Engineer: The target is a bacterial MPN domain-containing protein.

Target sequence: MTVAARVPVKALPPEDRPRERLLSRGPDALSSAELLAVLLRTGTKDSSAGEVAGRLLASFGSLHALSQAHPVELIRQAGIGPTKAGAVLAAFELGRRAASASPARRPVIRTPADASALVGPRMRHLDREHFRAVLLNTRHEVLDVTPVAVGGLDSAPIHPREVFKEAVRRSAAAVILVHNHPSGNPEPSGDDLRITTRLRDAGRVVGIEVLDHIIIGDGRFVSLRERGALAG

Starting binder: MKKYTEKYREALLEMDKLDDKREAVVFLYGEDDERVKKIDEKYEEVDEELWEVHEEFIKKEKKQKKKKKYKRR

Modelled complex:
């Protein structure tokens, strides 16, 4: 009988490998473990680079803890010698220098229009609802725009933890909530109003103010603060 | 009120650590591993604590507003 009737098993295409995905699709396409695997380059006799990277993350418990590891702590990890430890240390140090040494002009958000200008170009054309948080420091400079959820609020409710975990980690002083309506109509739904109240209340608990909630339509936006939805 | 904010932030940071650990464990051992299950159980415990702190904060905040409203003597 034909061999074609049996299921052919094909090796993954080169573009699905972490290094190749990094180059072809950019770093956002990779997990932290995959990024570490690329950085480590090779594994050991008994473990792939991916396996070594995964154990490294698991051993330190967080990417943050790993970023602060002493060289001796890294070298003590199985599969991590001085060369690999040096690569990890250098990568995190370069990341810290890039983040801190750049007085690069962070956008400052003073008005709802500023927030819309920041996020609108990337969000108005999305074919699904994307909910994101704009993280701000005390001067209302943008620290990051963090994805929170994809999909409608009625299908995937947004929990305060999804906004404020990252906000606390980044030492944000305030946040602006943003999401798009693929329909192009930025008018708030009842669910939009309810999540805004819930997140505002959580912001008061955590000590990170929710300044506004911006809904992106096609060429237009609505500020829920301007509509009075954040009063109180 | 400051003590509730600190507890809330600590719970959020713990959840963040558990997320990172989960990612690493899933990468190494797969979604069905017992270590993932234990992480998820702890995550739910911390999430319950998060909500308890939230509710206590709101309750205390309401008492403080009520006390100020009736403070006339």
């Amino acid at each position: 009988m034909t061999v074609a009737a049996r299921v052919p098993v094909k090796a993954l295409p080169p573009e699905d490998r972490p290094r190749e995905r990094l180059l072809s699709r950019g770093p956002d396409a990779l997990s932290s473990a995959e990024l570490l695997a690329v950085l480590l380059r090779t594994g050991t006799k008994d473990s792939s680079a991916g396996e070594v990277a995964g154990r490294l993350l698991a051993s330190f418990g967080s990417l943050h803890a790993l970023s602060q590891a002493h060289p001796v702590e890294l070298i003590r990890q199985a599969g991590i010698g001085p060369t690999k430890a040096g690569a990890v240390l250098a990568a995190f140090e370069l990341g810290r220098r890039a983040a801190s040494a750049s007085p690069a002009r962070r956008p400052v958000i003073r008005t709802p229009a500023d927030a819309s200008a920041l996020v609108g170009p990337r969000m108005r054309h999305l074919d699904r609802e994307h909910f994101r948080a704009v993280l701000l420091n005390t001067r209302h400079e943008v620290l990051d725009v963090t994805p929170v959820a994809v999909g409608g609020l009625d299908s995937a409710p947004i929990h305060p933890r999804e906004v404020f975990k990252e906000a606390v980690r980044r030492s944000a002083a305030a946040v602006i909530l943003v999401h798009n309506h693929p329909s192009g109509n930025p008018e708030p739904s009842g669910d939009d109003l309810r999540i805004t109240t819930r997140l505002r209340d959580a912001g008061r608990v955590v000590g990170i103010e929710v300044l506004d909630h911006i809904i992106i339509g096609d060429g237009r936006f609505v500020s829920l603060r301007e509509r009075g939805a954040l009063a109180g | 009120m400051k003590k509730y904010t600190e507890k809330y932030r600590e719970a959020l940071l713990e959840m963040d650590k558990l997320d990172d650990k989960r990612e690493a464990v899933v990468f190494l051992y797969g979604e069905d591993d017992e270590r993932v299950k234990k992480i998820d159980e702890k995550y739910e415990e911390v999430d319950e604590e998060l909500w308890e702190v939230h509710e206590e904060f709101i309750k205390k905040e309401k008492k403080q507003k009520k006390k100020k409203k009736y403070k006339r003597r």

All structures and outcomes here are computed, and none is confirmed by experiment.

What happens with the binder mutation M15->L?

Analyst: M15, on the binder's first helix, rests against target R161 and K165. The mutation is predicted to be neutral. Leucine keeps the contact with R161 and loses the one with K165, which suggests the latter is dispensable. The starting binder remains the working design.

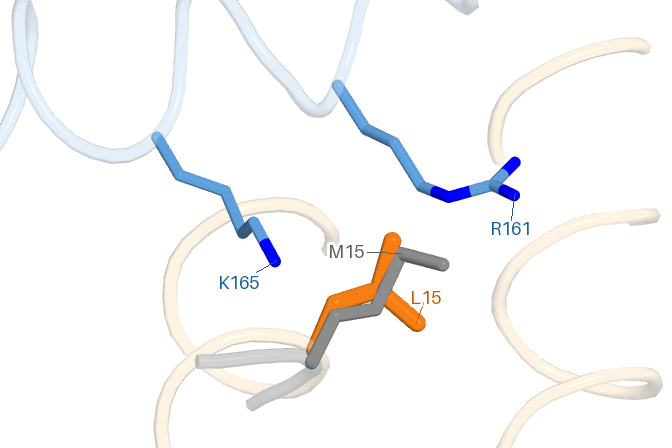
Binder M15->L beside target R161 and K165, with the old side chain gray, the new one orange and target residues blue. Only one of the repeated predictions is pictured each time, with dashes for its possible hydrogen bonds; only those that persist from model to model count as bonds in the text.

Engineer: How about D20->L/E23->D/E61->S?

Analyst: Binder D20 and E23 have no stable partners, while E61, on the second helix, forms a salt bridge with target R204. This variant is computed to be unfavorable. L20 reaches target L57, S62 and L63, but D23 and S61 make no lasting contact. The lost bridge may outweigh the new packing.

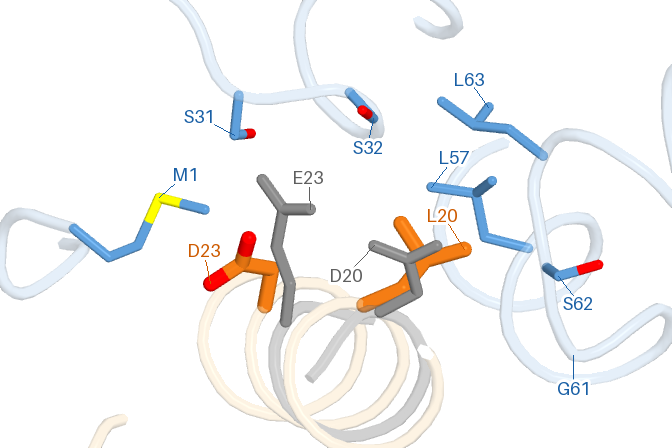
D20->L/E23->D near target S32, L57, S62 and L63.

Engineer: And T5->L/L13->W?

Analyst: Binder T5 hydrogen-bonds to the backbone of target V205 and touches V206, and binder L13 lies against target V168. The predicted effect is strongly negative, and the binder can no longer be placed reliably. Leucine cannot make threonine's side-chain hydrogen bond and tryptophan may be too bulky, so either could be responsible.

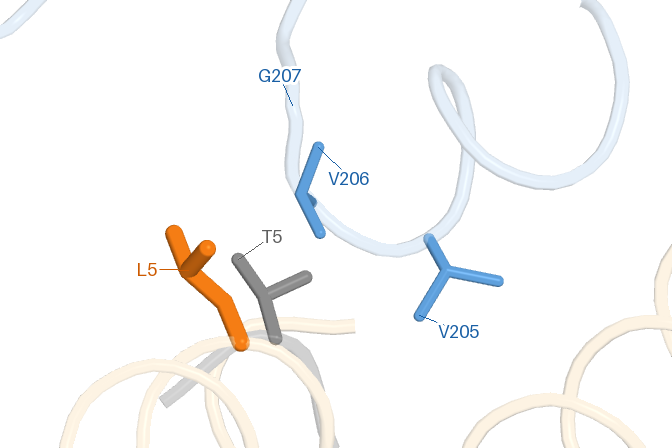
T5->L beside target V205, V206 and G207.

Engineer: What does L12->F/F57->D do?

Analyst: Binder L12 nestles among target R161, F164 and K165, while binder F57 covers target R204 and V205. The variant underperforms badly in silico, with no trustworthy bound arrangement. Phenylalanine might crowd the first site, and aspartate would bring charge to a partly nonpolar patch at the second.

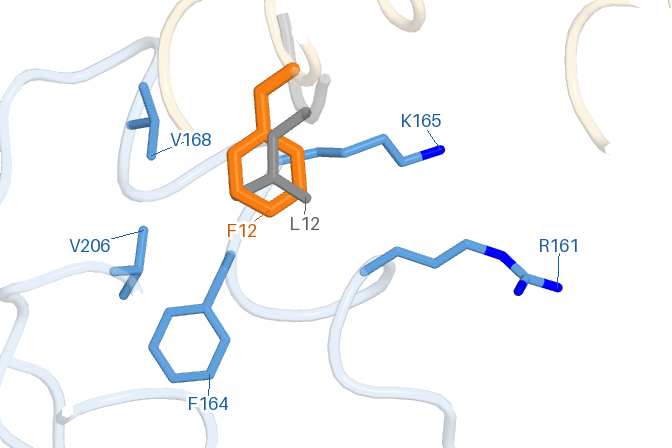
L12->F laid onto the earlier design's pose, among target R161, F164, K165, V168 and V206.

Engineer: What about M15->Q/D47->W/H54->L?

Analyst: Binder M15 touches target R161 and K165, and binder D47 forms a salt bridge with that same arginine. Binder H54 sits against target D201, A202 and V205. This combination is predicted to bind far more weakly. Its placement is too uncertain to read contacts from, though losing the charge partner of R161 is a plausible contributor.

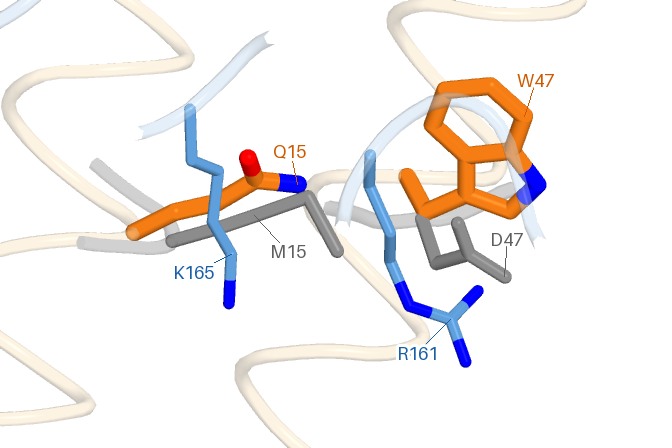
M15->Q/D47->W laid onto the earlier design's pose, beside target R161 and K165.

Engineer: How does A24->V/H54->M fare?

Analyst: Binder A24 has no regular contact, and H54 meets target D201, A202 and V205. The pair is predicted to be deleterious. M54 keeps those neighbors and V24 gains none, but binder L12 loses target K165 and binder L13 loses target V168. The cost may come from a shift in how the first helix sits.

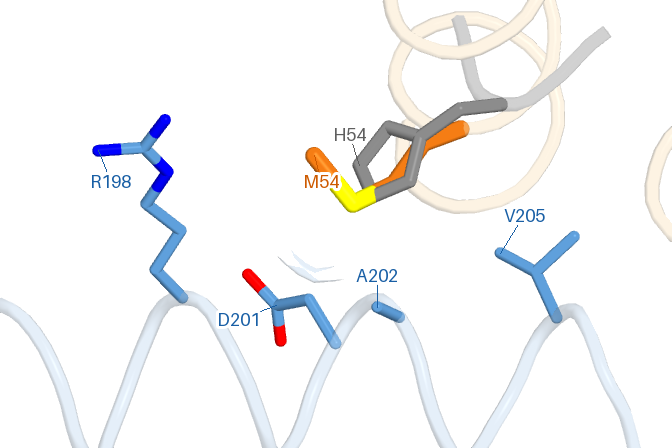
H54->M with target R198, D201, A202 and V205.

Engineer: And E23->Y/A24->I?

Analyst: Neither binder residue consistently touches the target. The predicted effect is negative. The replacements find no partners either, while binder Y43 loses its packing against target R161 and its hydrogen bond to target K165. The harm therefore seems indirect.

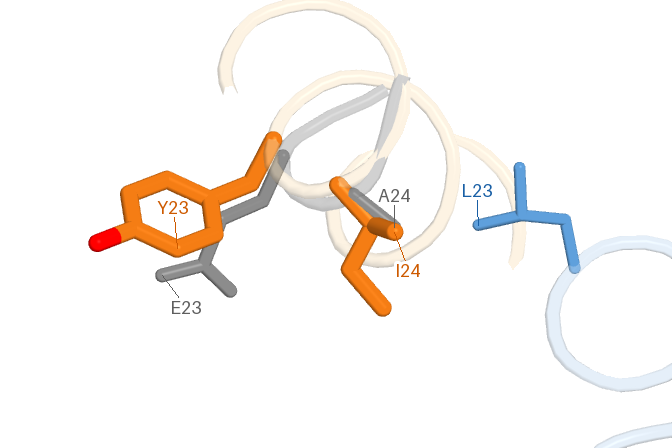
E23->Y/A24->I near target L23, with the old binder laid onto the new pose.

Engineer: What comes of W51->E/I58->Y?

Analyst: Both lie on the binder's second helix, where W51 has no stable partner and I58 only grazes target R204. The variant is computed to be favorable and becomes the working design. Y58 lies against target D201 and V205 and hydrogen-bonds to the D201 backbone, while E51 just brushes target H159. Tyrosine, offering both a ring and a hydroxyl, looks the likelier contributor, but the mutations are not tested separately.

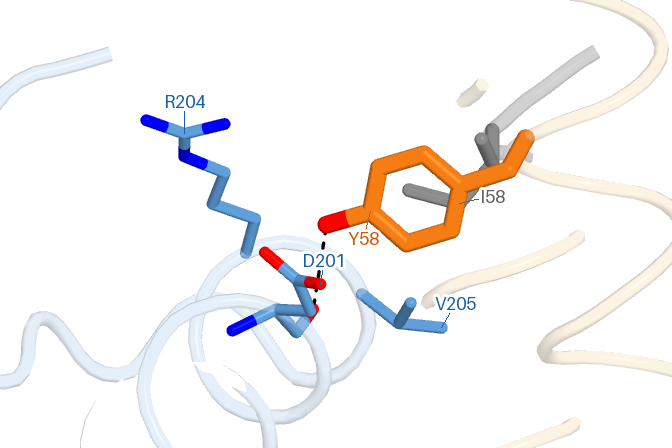
I58->Y beside target D201, R204 and V205.

Engineer: From there, what about K17->D/H54->A/Y70->N?

Analyst: Binder K17 skims target G61, binder H54 still contacts target D201, A202 and V205, and binder Y70 has no lasting contact. This variant outperforms the working design in silico, so all three mutations carry forward. D17 touches target S62 and forms a salt bridge with target R169. A54 hardly reaches V205, and binder Y58 gains a hydrogen bond to the A202 backbone. Better charge pairing and more room for the tyrosine could both help.

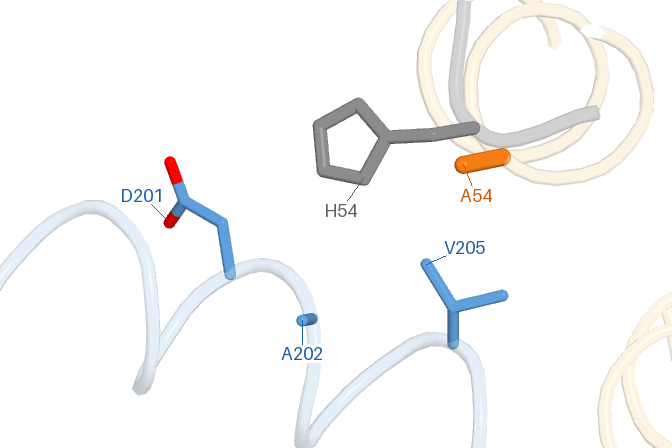
H54->A beside target D201, A202 and V205.

Engineer: What is the effect of R22->M/E31->Y?

Analyst: Neither binder R22, in the first helix, nor E31, in the loop, holds a steady contact. The variant is predicted to be strongly deleterious. Both new side chains reach target V7, and Y31 also meets target L12. However, binder Y43 and Y58 lose hydrogen bonds to target K165 and A202, respectively, and binder D19 approaches the like-charged target E162. The added contacts may come at the expense of the existing fit.

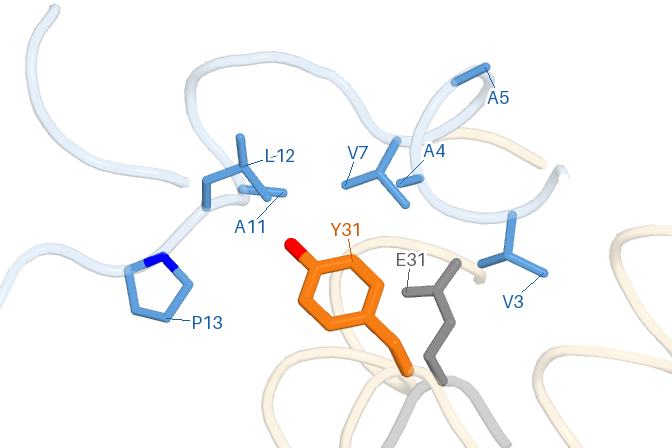
E31->Y among target residues including V3, V7, L12 and P13.

Engineer: And R9->M/L28->M?

Analyst: Binder R9 leans on target V168 and hydrogen-bonds to the backbone of target V206. Binder L28 fits against target E51, G54 and R55. Binding is predicted to be much weaker, and no dependable pose emerges. Methionine cannot reproduce arginine's hydrogen bonding, although the altered shape at position 28 could matter too.

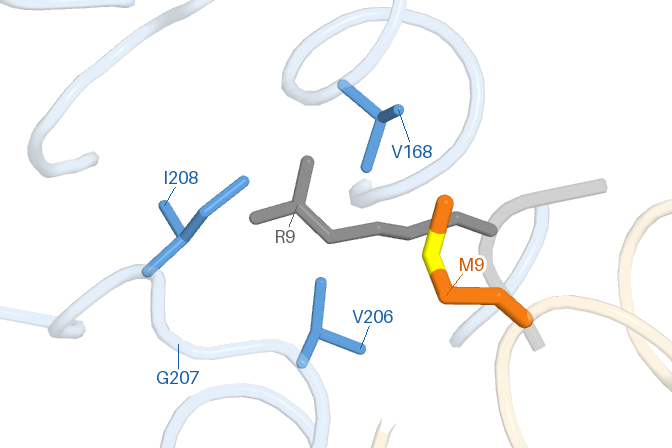
R9->M near target V168, V206, G207 and I208.

Engineer: How about F27->I/E61->A?

Analyst: Binder F27 contacts target A33 and G50, while binder E61 lies along target R204 in a salt bridge. The pair is computed to be highly unfavorable. I27 retains only A33, A61 loses its partner, and binder Y58 drops its bond to target A202. Reduced packing and the missing charge pair may share the blame.

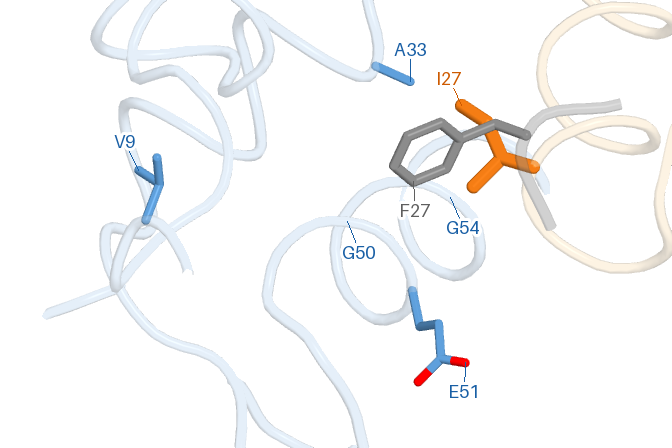
F27->I with target V9, A33, G50, E51 and G54.

Engineer: What does M15->Y do?

Analyst: In the working design, binder M15 touches only target R161. The mutation underperforms in silico. Tyrosine adds target K165, but binder D16 loses its packing on that lysine, and binder L13 loses target V168 and R169. The larger ring probably disturbs its neighbors' fit in a way leucine does not.

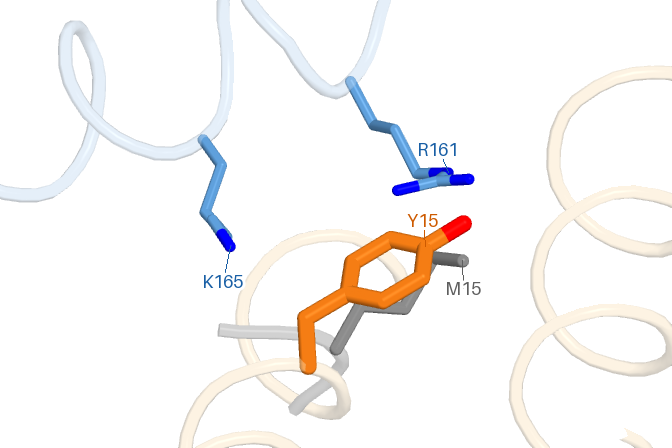
M15->Y beside target R161 and K165.

Engineer: And L13->R/E61->G?

Analyst: Binder L13 rests on target V168 and R169, and binder E61 pairs with target R204. The predicted effect is negative and large. R13 keeps only V168, G61 has no partner, and binder D17 loses its salt bridge to R169. Arginine may be repelled by R169, while glycine removes the R204 bridge and could loosen the helix.

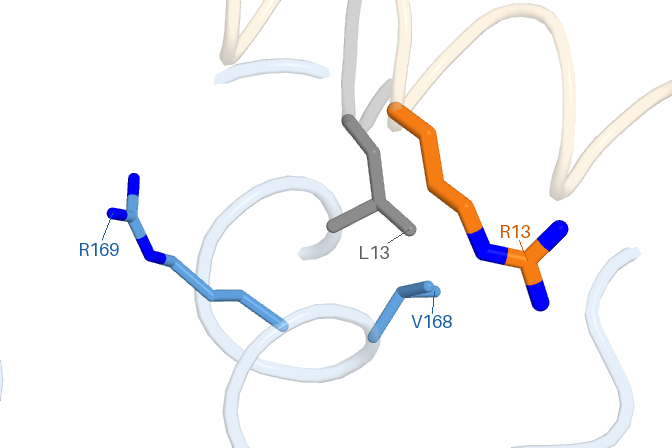
L13->R beside target V168 and R169.

Engineer: What happens with D16->A?

Analyst: Binder D16 touches target K165 and forms a salt bridge with target R169, close to the like-charged target E166. The variant is predicted to bind more tightly and becomes the working design. A16 tucks against K165 and R169, and its backbone hydrogen-bonds to R169. Binder D20 gains a bridge to R169, and hydrogen bonds appear from binder E51 to target H159 and from the binder L28 backbone to target R6. Removing the acid likely eases repulsion while other acids satisfy R169.

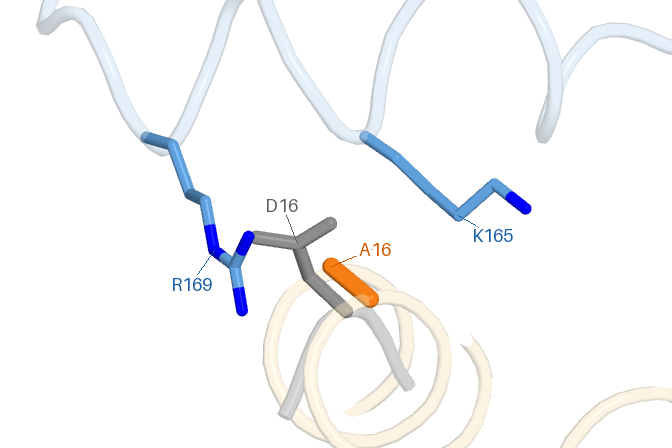
D16->A beside target K165 and R169.

Engineer: How does K7->R/M15->L/K59->V compare?

Analyst: Binder K7 and K59 have no stable contacts, and M15 meets target R161. The set is predicted to be neutral and is not kept. R7 and V59 remain unengaged, while L15 touches target R161 and K165. Binder L12 gains target V206 and binder L28 loses its bond to target R6, apparently an even trade.

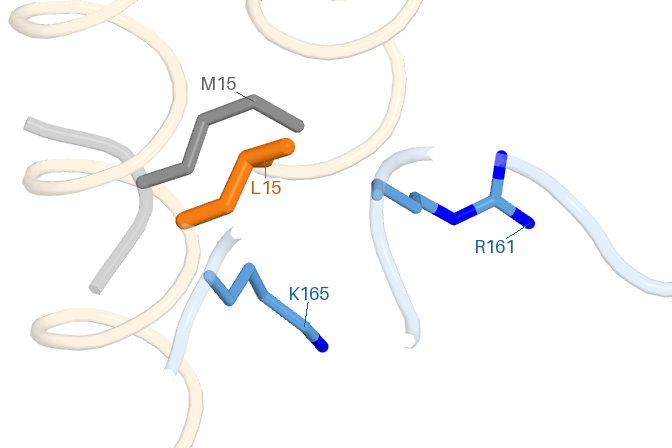
M15->L with target R161 and K165.

Engineer: And K7->R/M15->L/A16->G?

Analyst: Binder K7 has no partner, M15 touches target R161, and binder A16 contacts target K165 and R169. The computed result is essentially unchanged, so the working design stays. R7 and L15 behave as before, and G16 keeps the backbone hydrogen bond to R169 without alanine's packing. This suggests that the gain at position 16 owes more to removing aspartate than to alanine's methyl group.

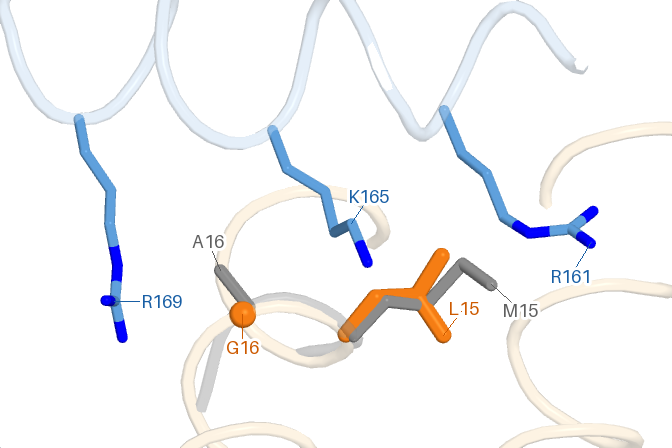
M15->L/A16->G near target R161, K165 and R169.

Engineer: Which design is best overall?

Analyst: The one carrying D16->A/K17->D/W51->E/H54->A/I58->Y/Y70->N. It far outperforms the starting binder in silico, and its interface is predicted with confidence.

Its sequence: MKKYTEKYREALLEMADLDDKREAVVFLYGEDDERVKKIDEKYEEVDEELEEVAEEFYKKEKKQKKKKKNKRR

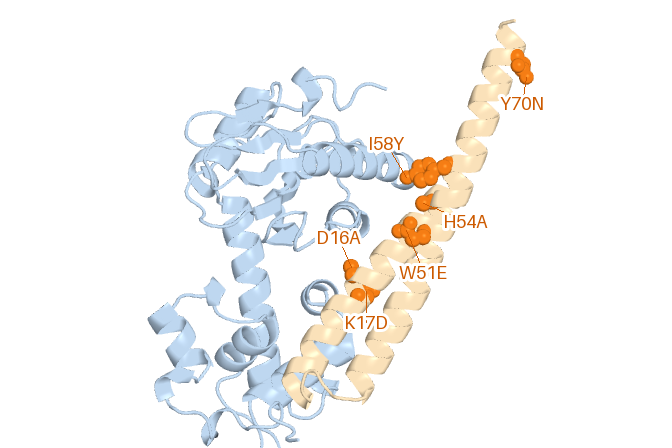
The whole final complex, with the target pale blue, the binder pale orange and side chains that differ from the start as orange spheres.

Engineer: So what does this target want from a binder?

Analyst: The predictions favor acids facing its basic residues: binder D47 at target R161, D19 at target K165, D17 and D20 at target R169, and E61 at target R204. Every variant lacking E61 fares worse, though each also carries other mutations.

They also favor well-fitted nonpolar side chains. Binder L12 and L13 cover the patch around target F164 and V168, binder Y8, F57 and Y58 surround target V205, and binder F27 and L28 lie near target A33 and G54. Binder T5, R9 and Y58 add hydrogen bonds to the target backbone, and binder Y43 bonds to target R161 and K165. Most of these roles are inferred from contacts and combined mutations.

On the binder, position 16 does best small and uncharged, position 15 accepts methionine or leucine, and alanine at 54 is compatible with tyrosine at 58. The predictions argue against aspartate at 16, tyrosine at 15, and giving up established hydrogen bonds or unreplaced salt bridges for extra hydrophobic contact at the edges.